# Fitting an antibody to a charge-rimmed strand on an oxidoreductase domain

How do you grip a small greasy patch surrounded by charge? This site offers a strand with backbone groups available for hydrogen bonding, a cluster of leucine and isoleucine side chains, and a rim of glutamates, lysine and arginine. A binder has to cover the hydrocarbon without leaving the polar groups stripped of water and short of partners.

The target is a Gfo/Idh/MocA-like oxidoreductase N-terminal domain-containing protein from a Gammaproteobacteria bacterium: MINWGIFGTGMIARALAVSIRDSEGSNLKAVASRSIEKAERFAEKYNCLAIEGYENLLNIDELDAIYVATPHDSHFDLALASIEAKKSVLCKKANDH

The starting binder is an antibody Fv with a heavy chain (HC) and a light chain (LC): VH: QVQLVQSGAEVKKPGSSVKVSCKASGGTINVLVISWVRQAPGQGLEWMGWILALLGKTNYAQKFQGRVIITADESSNTAYMELNSLKSEDTAVYYCAKIRAYIRRDGGPVQLTYIDIWGQGTMVTVSS VL: DIVLTQTPLSLPVSLGDQASISCRSSQSLLDSYGNTYLHWYLQKPGQSPKLLIYKVSNRASGVPDRFSGSGSGTDFTLKISRVEAEDLGVYFCSQVDENNIITFGAGTKLELK

Computed backbone of the complex, before any changes:
């Protein structure tokens, strides 16, 4: 069982949440957003824990892997922080539309 | 939508313990803040404690500290409240409830807001 | 712990009356972020409590606009502009403090005269 966290609440994050829910062997545990309102709406819809801001997502020891679903300009910093927290990282590349 | 379904009514003798279960559906128990609140017959609501199992956090009302144990089991998707050393004053309906919560940016404390979903309640009667 | 004092404890009404319920806290509920986690719940006879108003003045989903909440600091009010039979029951105010300790008022029973 792979426990996922997501950075971001936009269209890509929603697609990832659906993919995790429909898969076997994965659970969505938490979502982070700069906007607590967006994080709470997302968390209610997809049944996970809402996190205001990004840093505290990486403090959840149960998380195995992180999806980075924020705008492209933040991917590197969040991916690096996730690797430093010893989490597996997946991101959408800029040319994945 | 998350739903909470509790175990059935219990009759207990003074000095014994009770363990009430609260099974979640439509959500995963360990990402929910589950609170326990009791109501003695004809009385008001009394908060007992809450758990957020994903973060290993519990908080107990001072009145129940040392007598109550709140746990959650992800595999059965069930939270539990155990109350020890029962007295007749512990006769009450015991509710589990989901509290809306998030992790605040600065320092990362859990922020609870309001209870949005209540279980149906479990009557526990303590009598000789 | 923060004490919430509700008045009145019993509020007899006729259908169609206005009703007003007070909740007074032992200390200010305004937190360091400008939030006030003061809520109102309604418990109808034989039922579990249900959220009515959250954060002082926000109606929960499905709650009619005849319900309104107001107040700040230590003094809070729930008003019902026109009481209907489905509104009868016990109203509790509740708060969550900065240490995530929860307390309830003793309740106000809204009942027919």
């Amino acid at each position: 069982m792979i426990n996922w966290g997501i950075f971001g609440t936009g269209m890509i994050a929603r697609a990832l949440a659906v993919s995790i829910r429909d898969s076997e062997g994965s659970n969505l545990k938490a979502v982070a957003s700069r906007s607590i309102e967006k994080a709470e709406r997302f968390a209610e819809k997809y049944n996970c824990l809402a996190i205001e801001g990004y840093e505290n997502l990486l403090n959840i020891d149960e998380l195995d892997a992180i999806y980075v679903a924020t705008p492209h300009d933040s991917h590197f910093d969040l991916a690096l922080a996730s690797i430093e927290a010893k989490k597996s990282v997946l991101c959408k590349k800029a040319n994945d539309h | 939508q998350v739903q909470l379904v509790q175990s059935g009514a219990e009759v207990k003798k003074p000095g014994s313990s009770v363990k009430v279960s609260c099974k979640a559906s439509g959500g995963t128990i360990n990402v929910l803040v589950i609170s326990w609140v009791r109501q003695a017959p004809g009385q008001g609501l009394e908060w007992m404690g809450w758990i957020l199992a994903l973060l290993g956090k519990t908080n107990y009302a001072q009145k129940f500290q040392g007598r109550v144990i709140i746990t959650a089991d992800e595999s059965s998707n069930t939270a539990y409240m155990e109350l020890n050393s029962l007295k007749s004053e512990d006769t009450a309906v015991y509710y589990c409830a989901k509290i809306r919560a998030y992790i605040r940016r600065d320092g990362g404390p859990v922020q609870l807001t309001y209870i949005d979903i209540w279980g149906q309640g479990t009557m526990v009667t303590v009598s000789s | 712990d923060i004490v919430l004092t509700q008045t009145p404890l019993s509020l007899p009404v006729s259908l169609g009356d206005q009703a007003s319920i007070s909740c007074r806290s032992s200390q200010s509920l305004l937190d360091s972020y400008g939030n006030t986690y003061l809520h109102w719940y309604l418990q109808k006879p034989g039922q579990s409590p249900k959220l009515l108003i959250y954060k002082v003045s926000n109606r929960a989903s499905g709650v009619p606009d005849r319900f309104s909440g107001s107040g700040s600091g230590t003094d809070f009010t729930l008003k019902i502009s026109r009481v209907e039979a489905e509104d009868l029951g016990v109203y509790f105010c509740s708060q969550v403090d900065e240490n995530n300790i929860i307390t309830f008022g003793a309740g106000t029973k809204l009942e027919l005269k």

Residues are numbered sequentially along each chain, not by an antibody scheme. Every structure and outcome here is computed, and none is measured. Each variant is compared with its parent, the best design up to that point.

1. HC p.Ala101Val + p.Ile103Val. Predicted affinity falls sharply. In the parent, HC Ala101 grazes target Ala50. HC Ile103, also in CDR-H3, rests against target Leu49, Ile51 and Asn56, while its backbone hydrogen-bonds to the backbone of Ala50 and Glu52. The variant cannot be placed reliably. A branched side chain at 101 might crowd this strand pairing, but the two mutations cannot be separated here.

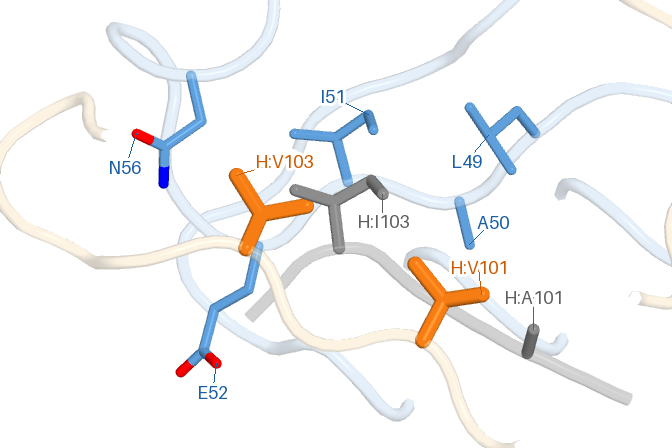
HC p.Ala101Val + p.Ile103Val near target Leu49, Ala50, Ile51, Glu52 and Asn56, with old side chains gray, new ones orange and target residues blue. Dashes in these pictures mark polar contacts in a single prediction; the text follows the consensus of the predictions, so the two can differ.

2. HC p.Leu54Ser + p.Ala101Gly. Again, predicted affinity drops steeply. HC Leu54, in CDR-H2, nestles among target Lys29, Leu49, Ile60 and Glu62. Serine is probably too short and polar to fill that space, and glycine at HC 101 may loosen CDR-H3. No dependable complex emerges to test either idea.

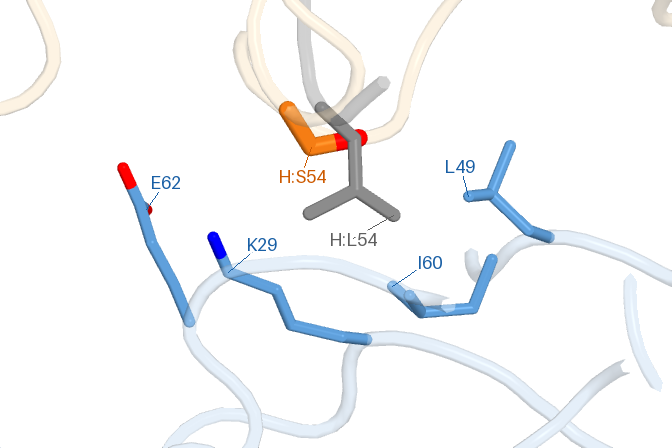
HC p.Leu54Ser beside target Lys29, Leu49, Ile60 and Glu62.

3. HC p.Asn30Arg + p.Leu55Phe. The result is a large fall in predicted affinity, with the binding position left uncertain. The parent's HC Asn30 brushes target Lys29, so arginine could bring like charges together. HC Leu55 covers target Leu49 and Ile60, where a rigid ring may fit less well.

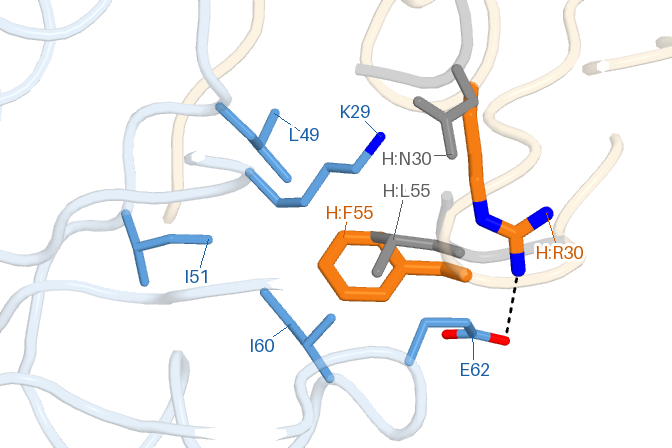
HC p.Asn30Arg + p.Leu55Phe with target Lys29, Leu49 and Ile60.

4. HC p.Val31Ile + p.Leu54Ser. Predicted affinity falls far below the parent's. HC Val31 lies against target Lys29 and Cys48, and isoleucine would need more room there. No trustworthy structure results. Serine at HC 54 has now failed with two different partners, which makes loss of the leucine the likelier cause.

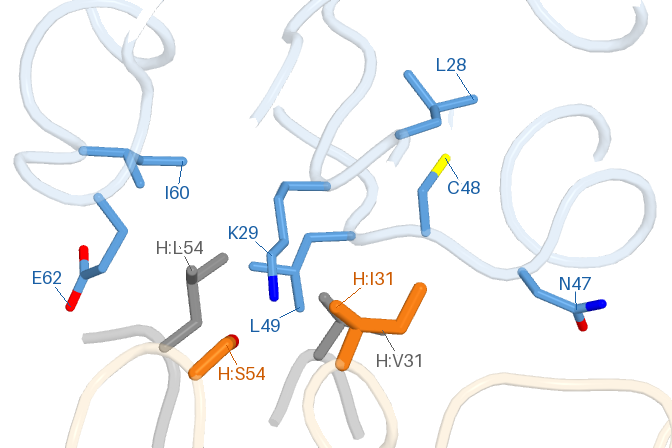
HC p.Val31Ile + p.Leu54Ser among target Lys29, Cys48, Leu49, Ile60 and Glu62.

5. HC p.Arg100Ala + p.Ile103Ser. This pair lowers predicted affinity heavily, and the Fv has no clear placement. Alanine removes a positive charge that skims target Glu40 and Glu44. Serine at HC 103 could still make backbone hydrogen bonds, but offers little hydrocarbon to target Leu49 and Ile51. Either loss could matter.

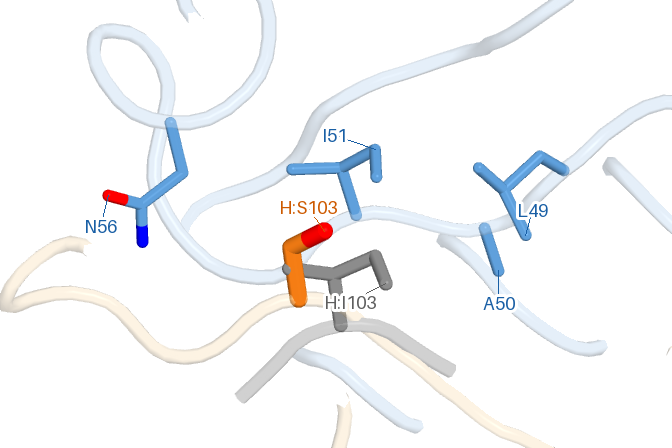
HC p.Ile103Ser facing target Leu49, Ala50, Ile51 and Asn56.

6. HC p.Leu55Tyr + p.Arg100Asn. Predicted affinity falls. HC Tyr55 still covers target Leu49 and Ile60, but neighboring HC Leu54 loses its hold on target Lys29 and Leu49, suggesting that the ring displaces it. HC Asn100 keeps only a glancing contact with target Glu44 and lacks arginine's complementary charge.

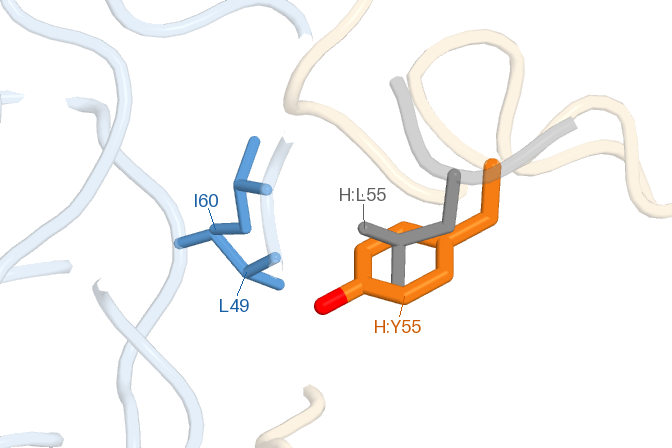
HC p.Leu55Tyr against target Leu49 and Ile60.

7. HC p.Gly27Tyr + p.Arg104Val. A steep fall in predicted affinity follows, and no reliable complex forms. HC Gly27 sits lightly against target Asn47, next to the backbone hydrogen bond that HC Gly26 makes to that residue, so tyrosine may not fit. HC Arg104 bonds to target Asn56 through its backbone. Valine retains that backbone but could alter the loop's shape.

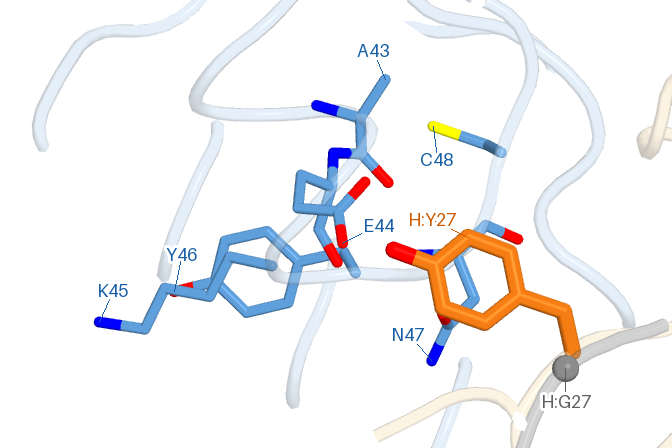
HC p.Gly27Tyr near target Glu44, Tyr46, Asn47 and Cys48, with the variant laid onto the parent's pose.

8. HC p.Leu54Lys + p.Tyr102Trp. Predicted affinity is much lower. Lysine at HC 54 might reach target Glu62, but it would also bring a charge beside target Lys29 and the nonpolar Leu49 and Ile60. Tryptophan enlarges the HC 102 ring that spans target Ile36, Glu40, Ala50 and Glu52. The modelled arrangement is too uncertain to show what either does.

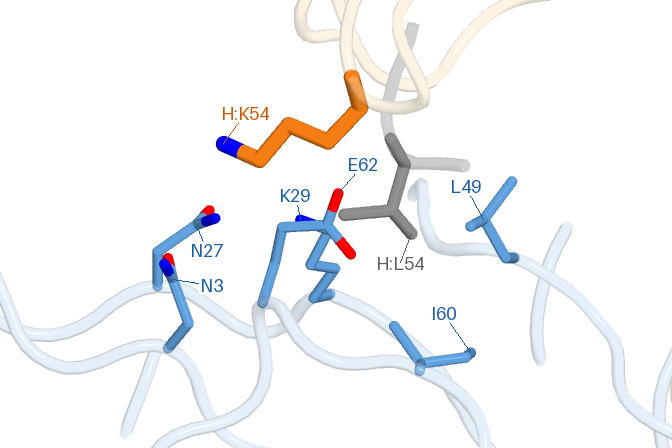
HC p.Leu54Lys amid target Lys29, Leu49, Ile60 and Glu62.

9. HC p.Arg100Asp + p.Arg104Ile. Here predicted affinity plunges, without a credible binding position. Aspartate at HC 100 reverses the charge next to target Glu40 and Glu44, making repulsion plausible. Isoleucine at HC 104 removes another positive charge and, like valine before it, branches close to the backbone that bonds to target Asn56.

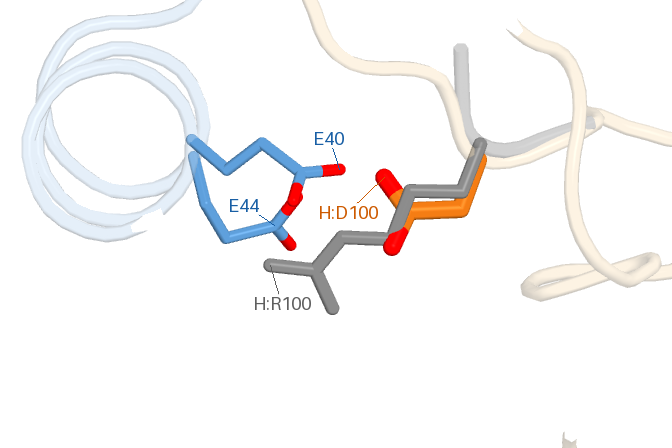
HC p.Arg100Asp near target Glu40 and Glu44, with the variant superposed on the parent's pose.

10. HC p.Tyr102Arg + p.Arg105Ile. Predicted affinity falls a long way. Arginine at HC 102 might suit the nearby glutamates, but it gives up the aromatic face over target Ile36 and Ala50. HC Arg105 hydrogen-bonds to the backbone of target Arg34, and its own backbone bonds to target Glu52 and Asn56. Isoleucine cannot make the first of these bonds, though the unresolved complex leaves the cause open.

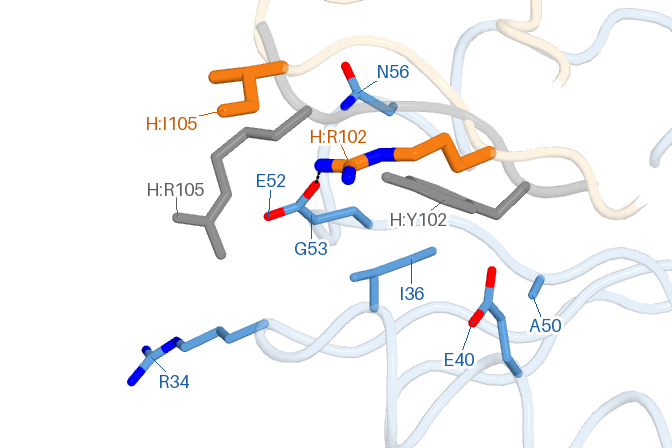
HC p.Tyr102Arg + p.Arg105Ile with target Arg34, Ile36, Glu40, Ala50, Glu52 and Asn56.

11. HC p.Asn30Ser + p.Ile103Val. Predicted affinity rises, and this variant becomes the parent. HC Ser30 hydrogen-bonds to target Lys29, which asparagine only brushed. HC Val103 preserves isoleucine's nonpolar contacts and backbone pairing. The new bond is an appealing explanation, although neither mutation is tested alone. Since valine is tolerated here, HC p.Ala101Val becomes the main suspect in variant 1.

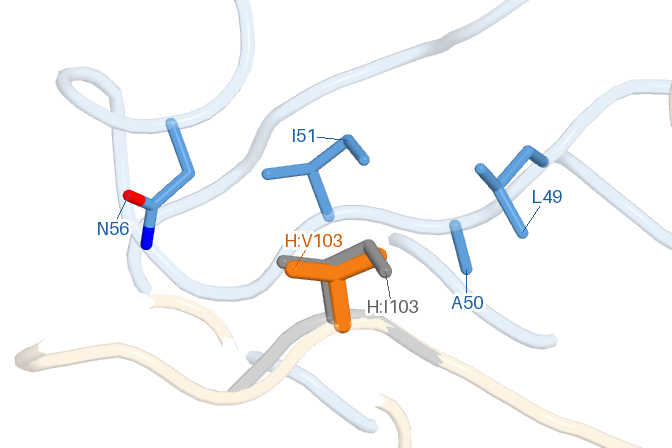
HC p.Ile103Val against target Leu49, Ala50, Ile51 and Asn56.

12. HC p.Gly27Ser + p.Leu54Tyr. Against the new parent, predicted affinity drops sharply and the placement becomes unreliable. Serine adds a side chain close to target Asn47, while tyrosine puts a broad ring among target Lys29, Leu49, Ile60 and Glu62. Small, charged and aromatic replacements for HC Leu54 have all fared badly, hinting at a need for leucine's shape, though each came with another mutation.

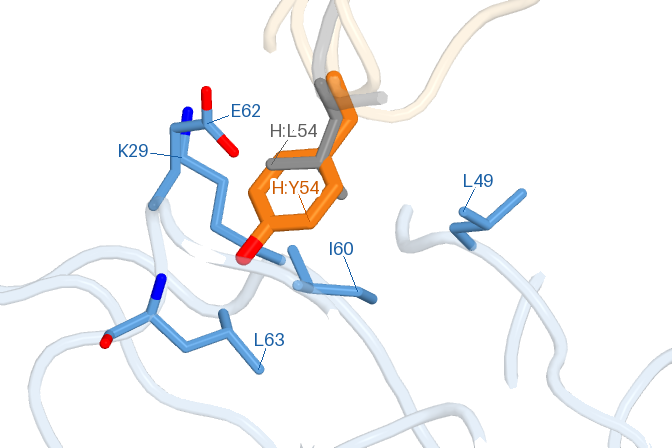
HC p.Leu54Tyr among target Lys29, Leu49, Ile60 and Glu62, with the variant overlaid on the parent's pose.

13. HC p.Arg105Lys + p.Asp116Gly. Predicted affinity holds about level, so the parent stays. Like arginine, HC Lys105 leans on target Glu52 and bonds to it through its own backbone. It loses the backbone-to-backbone bond there but gains a bond to target Asn56. Glycine at HC 116 removes a negative charge near target Glu44, with no net benefit for the pair.

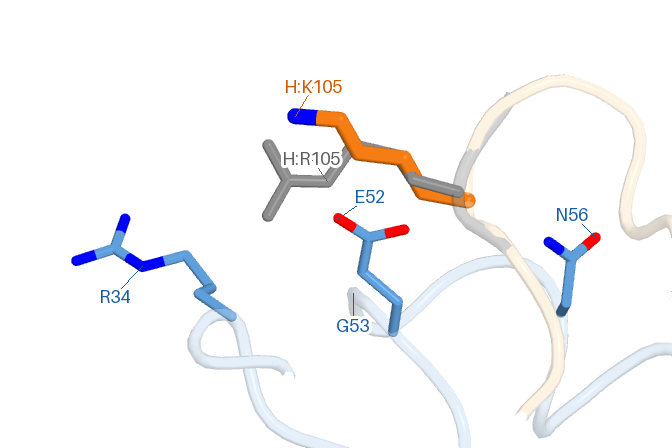
HC p.Arg105Lys beside target Arg34, Glu52, Gly53 and Asn56.

14. HC p.Thr28Ser + p.Pro109Lys. This pair raises predicted affinity, and both mutations carry forward. HC Ser28 turns threonine's faint contact with target Lys29 into a hydrogen bond, giving that lysine another hydroxyl partner. Neither proline nor lysine at HC 109 touches the target consistently, so the contacts cannot explain any contribution from that position.

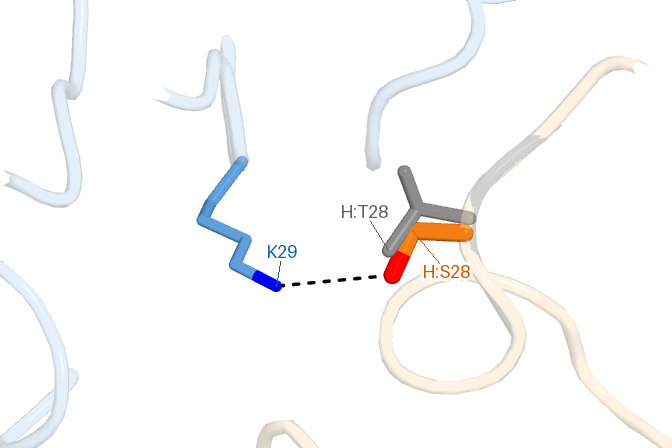
HC p.Thr28Ser next to target Lys29.

15. HC p.Val103Ser + p.Gly107Val. Predicted affinity falls steeply, leaving no convincing complex. As in variant 5, serine at HC 103 takes away nonpolar cover from target Leu49 and Ile51. HC Gly107 just reaches target Asn56, and valine could crowd it or restrict the loop. The repeated failure points toward a need for hydrocarbon at 103.

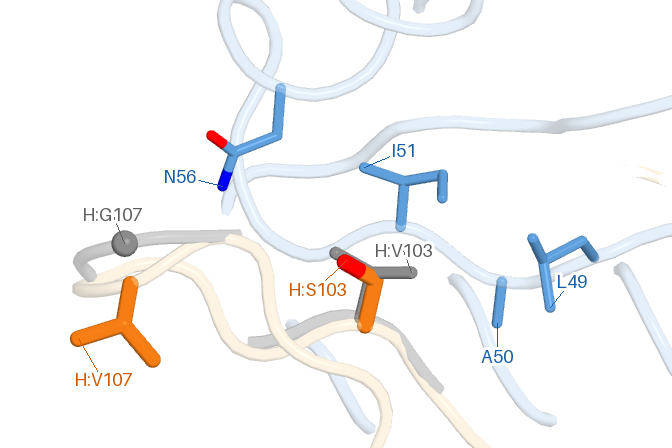
HC p.Val103Ser + p.Gly107Val near target Leu49, Ala50, Ile51 and Asn56.

16. HC p.Val103Ile + p.Gly108Leu. Predicted affinity declines. Restored HC Ile103 makes the same contacts as valine, while HC Leu108 settles against target Asn56 and Asn59, where glycine hardly reached Asn56. The added contact does not pay off. Leucine may suit these polar amides poorly, or valine may simply be the better fit at 103.

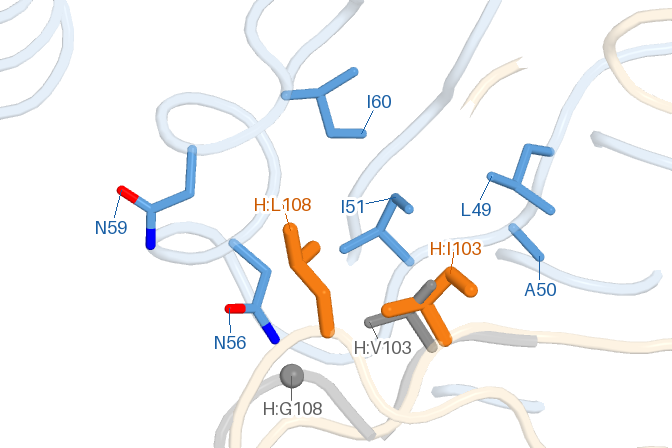
HC p.Val103Ile + p.Gly108Leu with target Leu49, Ile51, Asn56 and Asn59.

17. HC p.Tyr102Trp + p.Arg105Ile. There is little change in predicted affinity, and the parent is kept. HC Trp102 retains target Ile36, Glu40 and Ala50 and adds Glu52. HC Ile105 rests on target Glu52 and Gly53 and keeps its backbone bonds to Glu52 and Asn56, apart from the backbone-to-backbone one. Like-charge pairings disappear between HC 105 and target Arg34, and between HC Asp116 and target Glu44. So do the HC Ser28 bond to target Lys29 and the HC Lys98 salt bridge to target Glu44, so gains and losses may cancel. Tolerance of both mutations shifts suspicion to HC Lys54 in variant 8 and HC Arg102 in variant 10, although the parent differs.

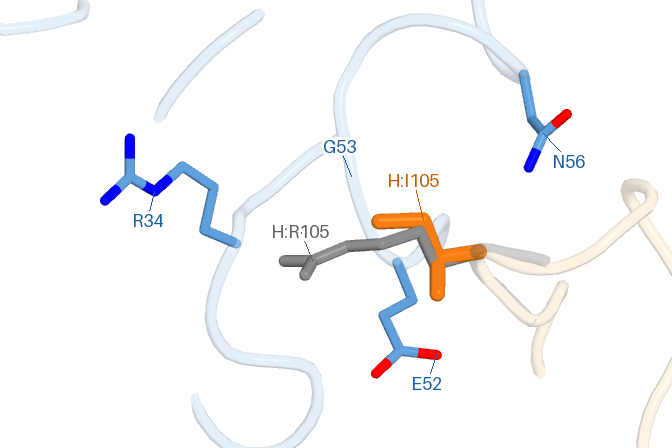
HC p.Arg105Ile beside target Arg34, Glu52, Gly53 and Asn56.

The best design is variant 14, carrying HC p.Thr28Ser + p.Asn30Ser + p.Ile103Val + p.Pro109Lys with the LC unchanged. Its modelled interface is confident, and its predicted affinity is far above that of the starting design.

Its sequence is: VH: QVQLVQSGAEVKKPGSSVKVSCKASGGSISVLVISWVRQAPGQGLEWMGWILALLGKTNYAQKFQGRVIITADESSNTAYMELNSLKSEDTAVYYCAKIRAYVRRDGGKVQLTYIDIWGQGTMVTVSS VL: DIVLTQTPLSLPVSLGDQASISCRSSQSLLDSYGNTYLHWYLQKPGQSPKLLIYKVSNRASGVPDRFSGSGSGTDFTLKISRVEAEDLGVYFCSQVDENNIITFGAGTKLELK

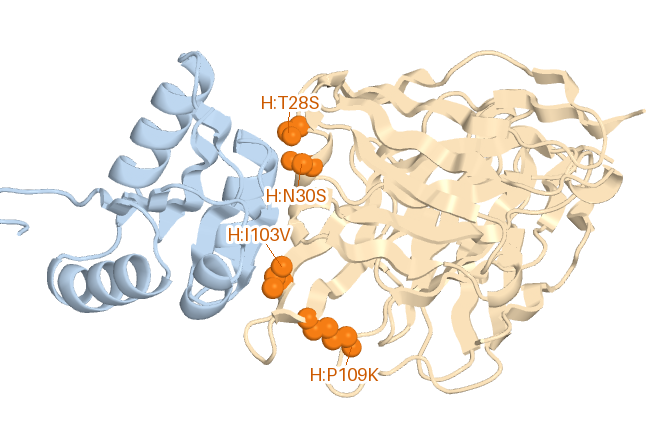
The final complex, with the target pale blue, the binder pale orange and side chains that differ from the start as orange spheres.

What does this target want? The predictions favor an HC interface built on backbone pairing between HC 103 and target Ala50 and Glu52, extended by backbone bonds from HC 104 and 105 to target Asn56. Around it they favor aliphatic cover for target Leu49, Ile51 and Ile60, supplied by valine at HC 103 and leucines at HC 52, 54 and 55. An aromatic ring suits HC 102, while HC 105 accepts several side chains.

At the rim, the models prefer serines at HC 28 and 30, which join framework HC Glu74 in partnering target Lys29. They also favor keeping HC Lys98 and Arg100, both salt-bridged to target Glu44 in the best design.

Because mutations came in pairs, the warnings are provisional. The predictions argue against replacing HC Leu54, Arg100 or Arg104, putting rings at HC 55 or serine at HC 103, and adding bulk at HC Gly27, Ala101, Gly107 or Gly108.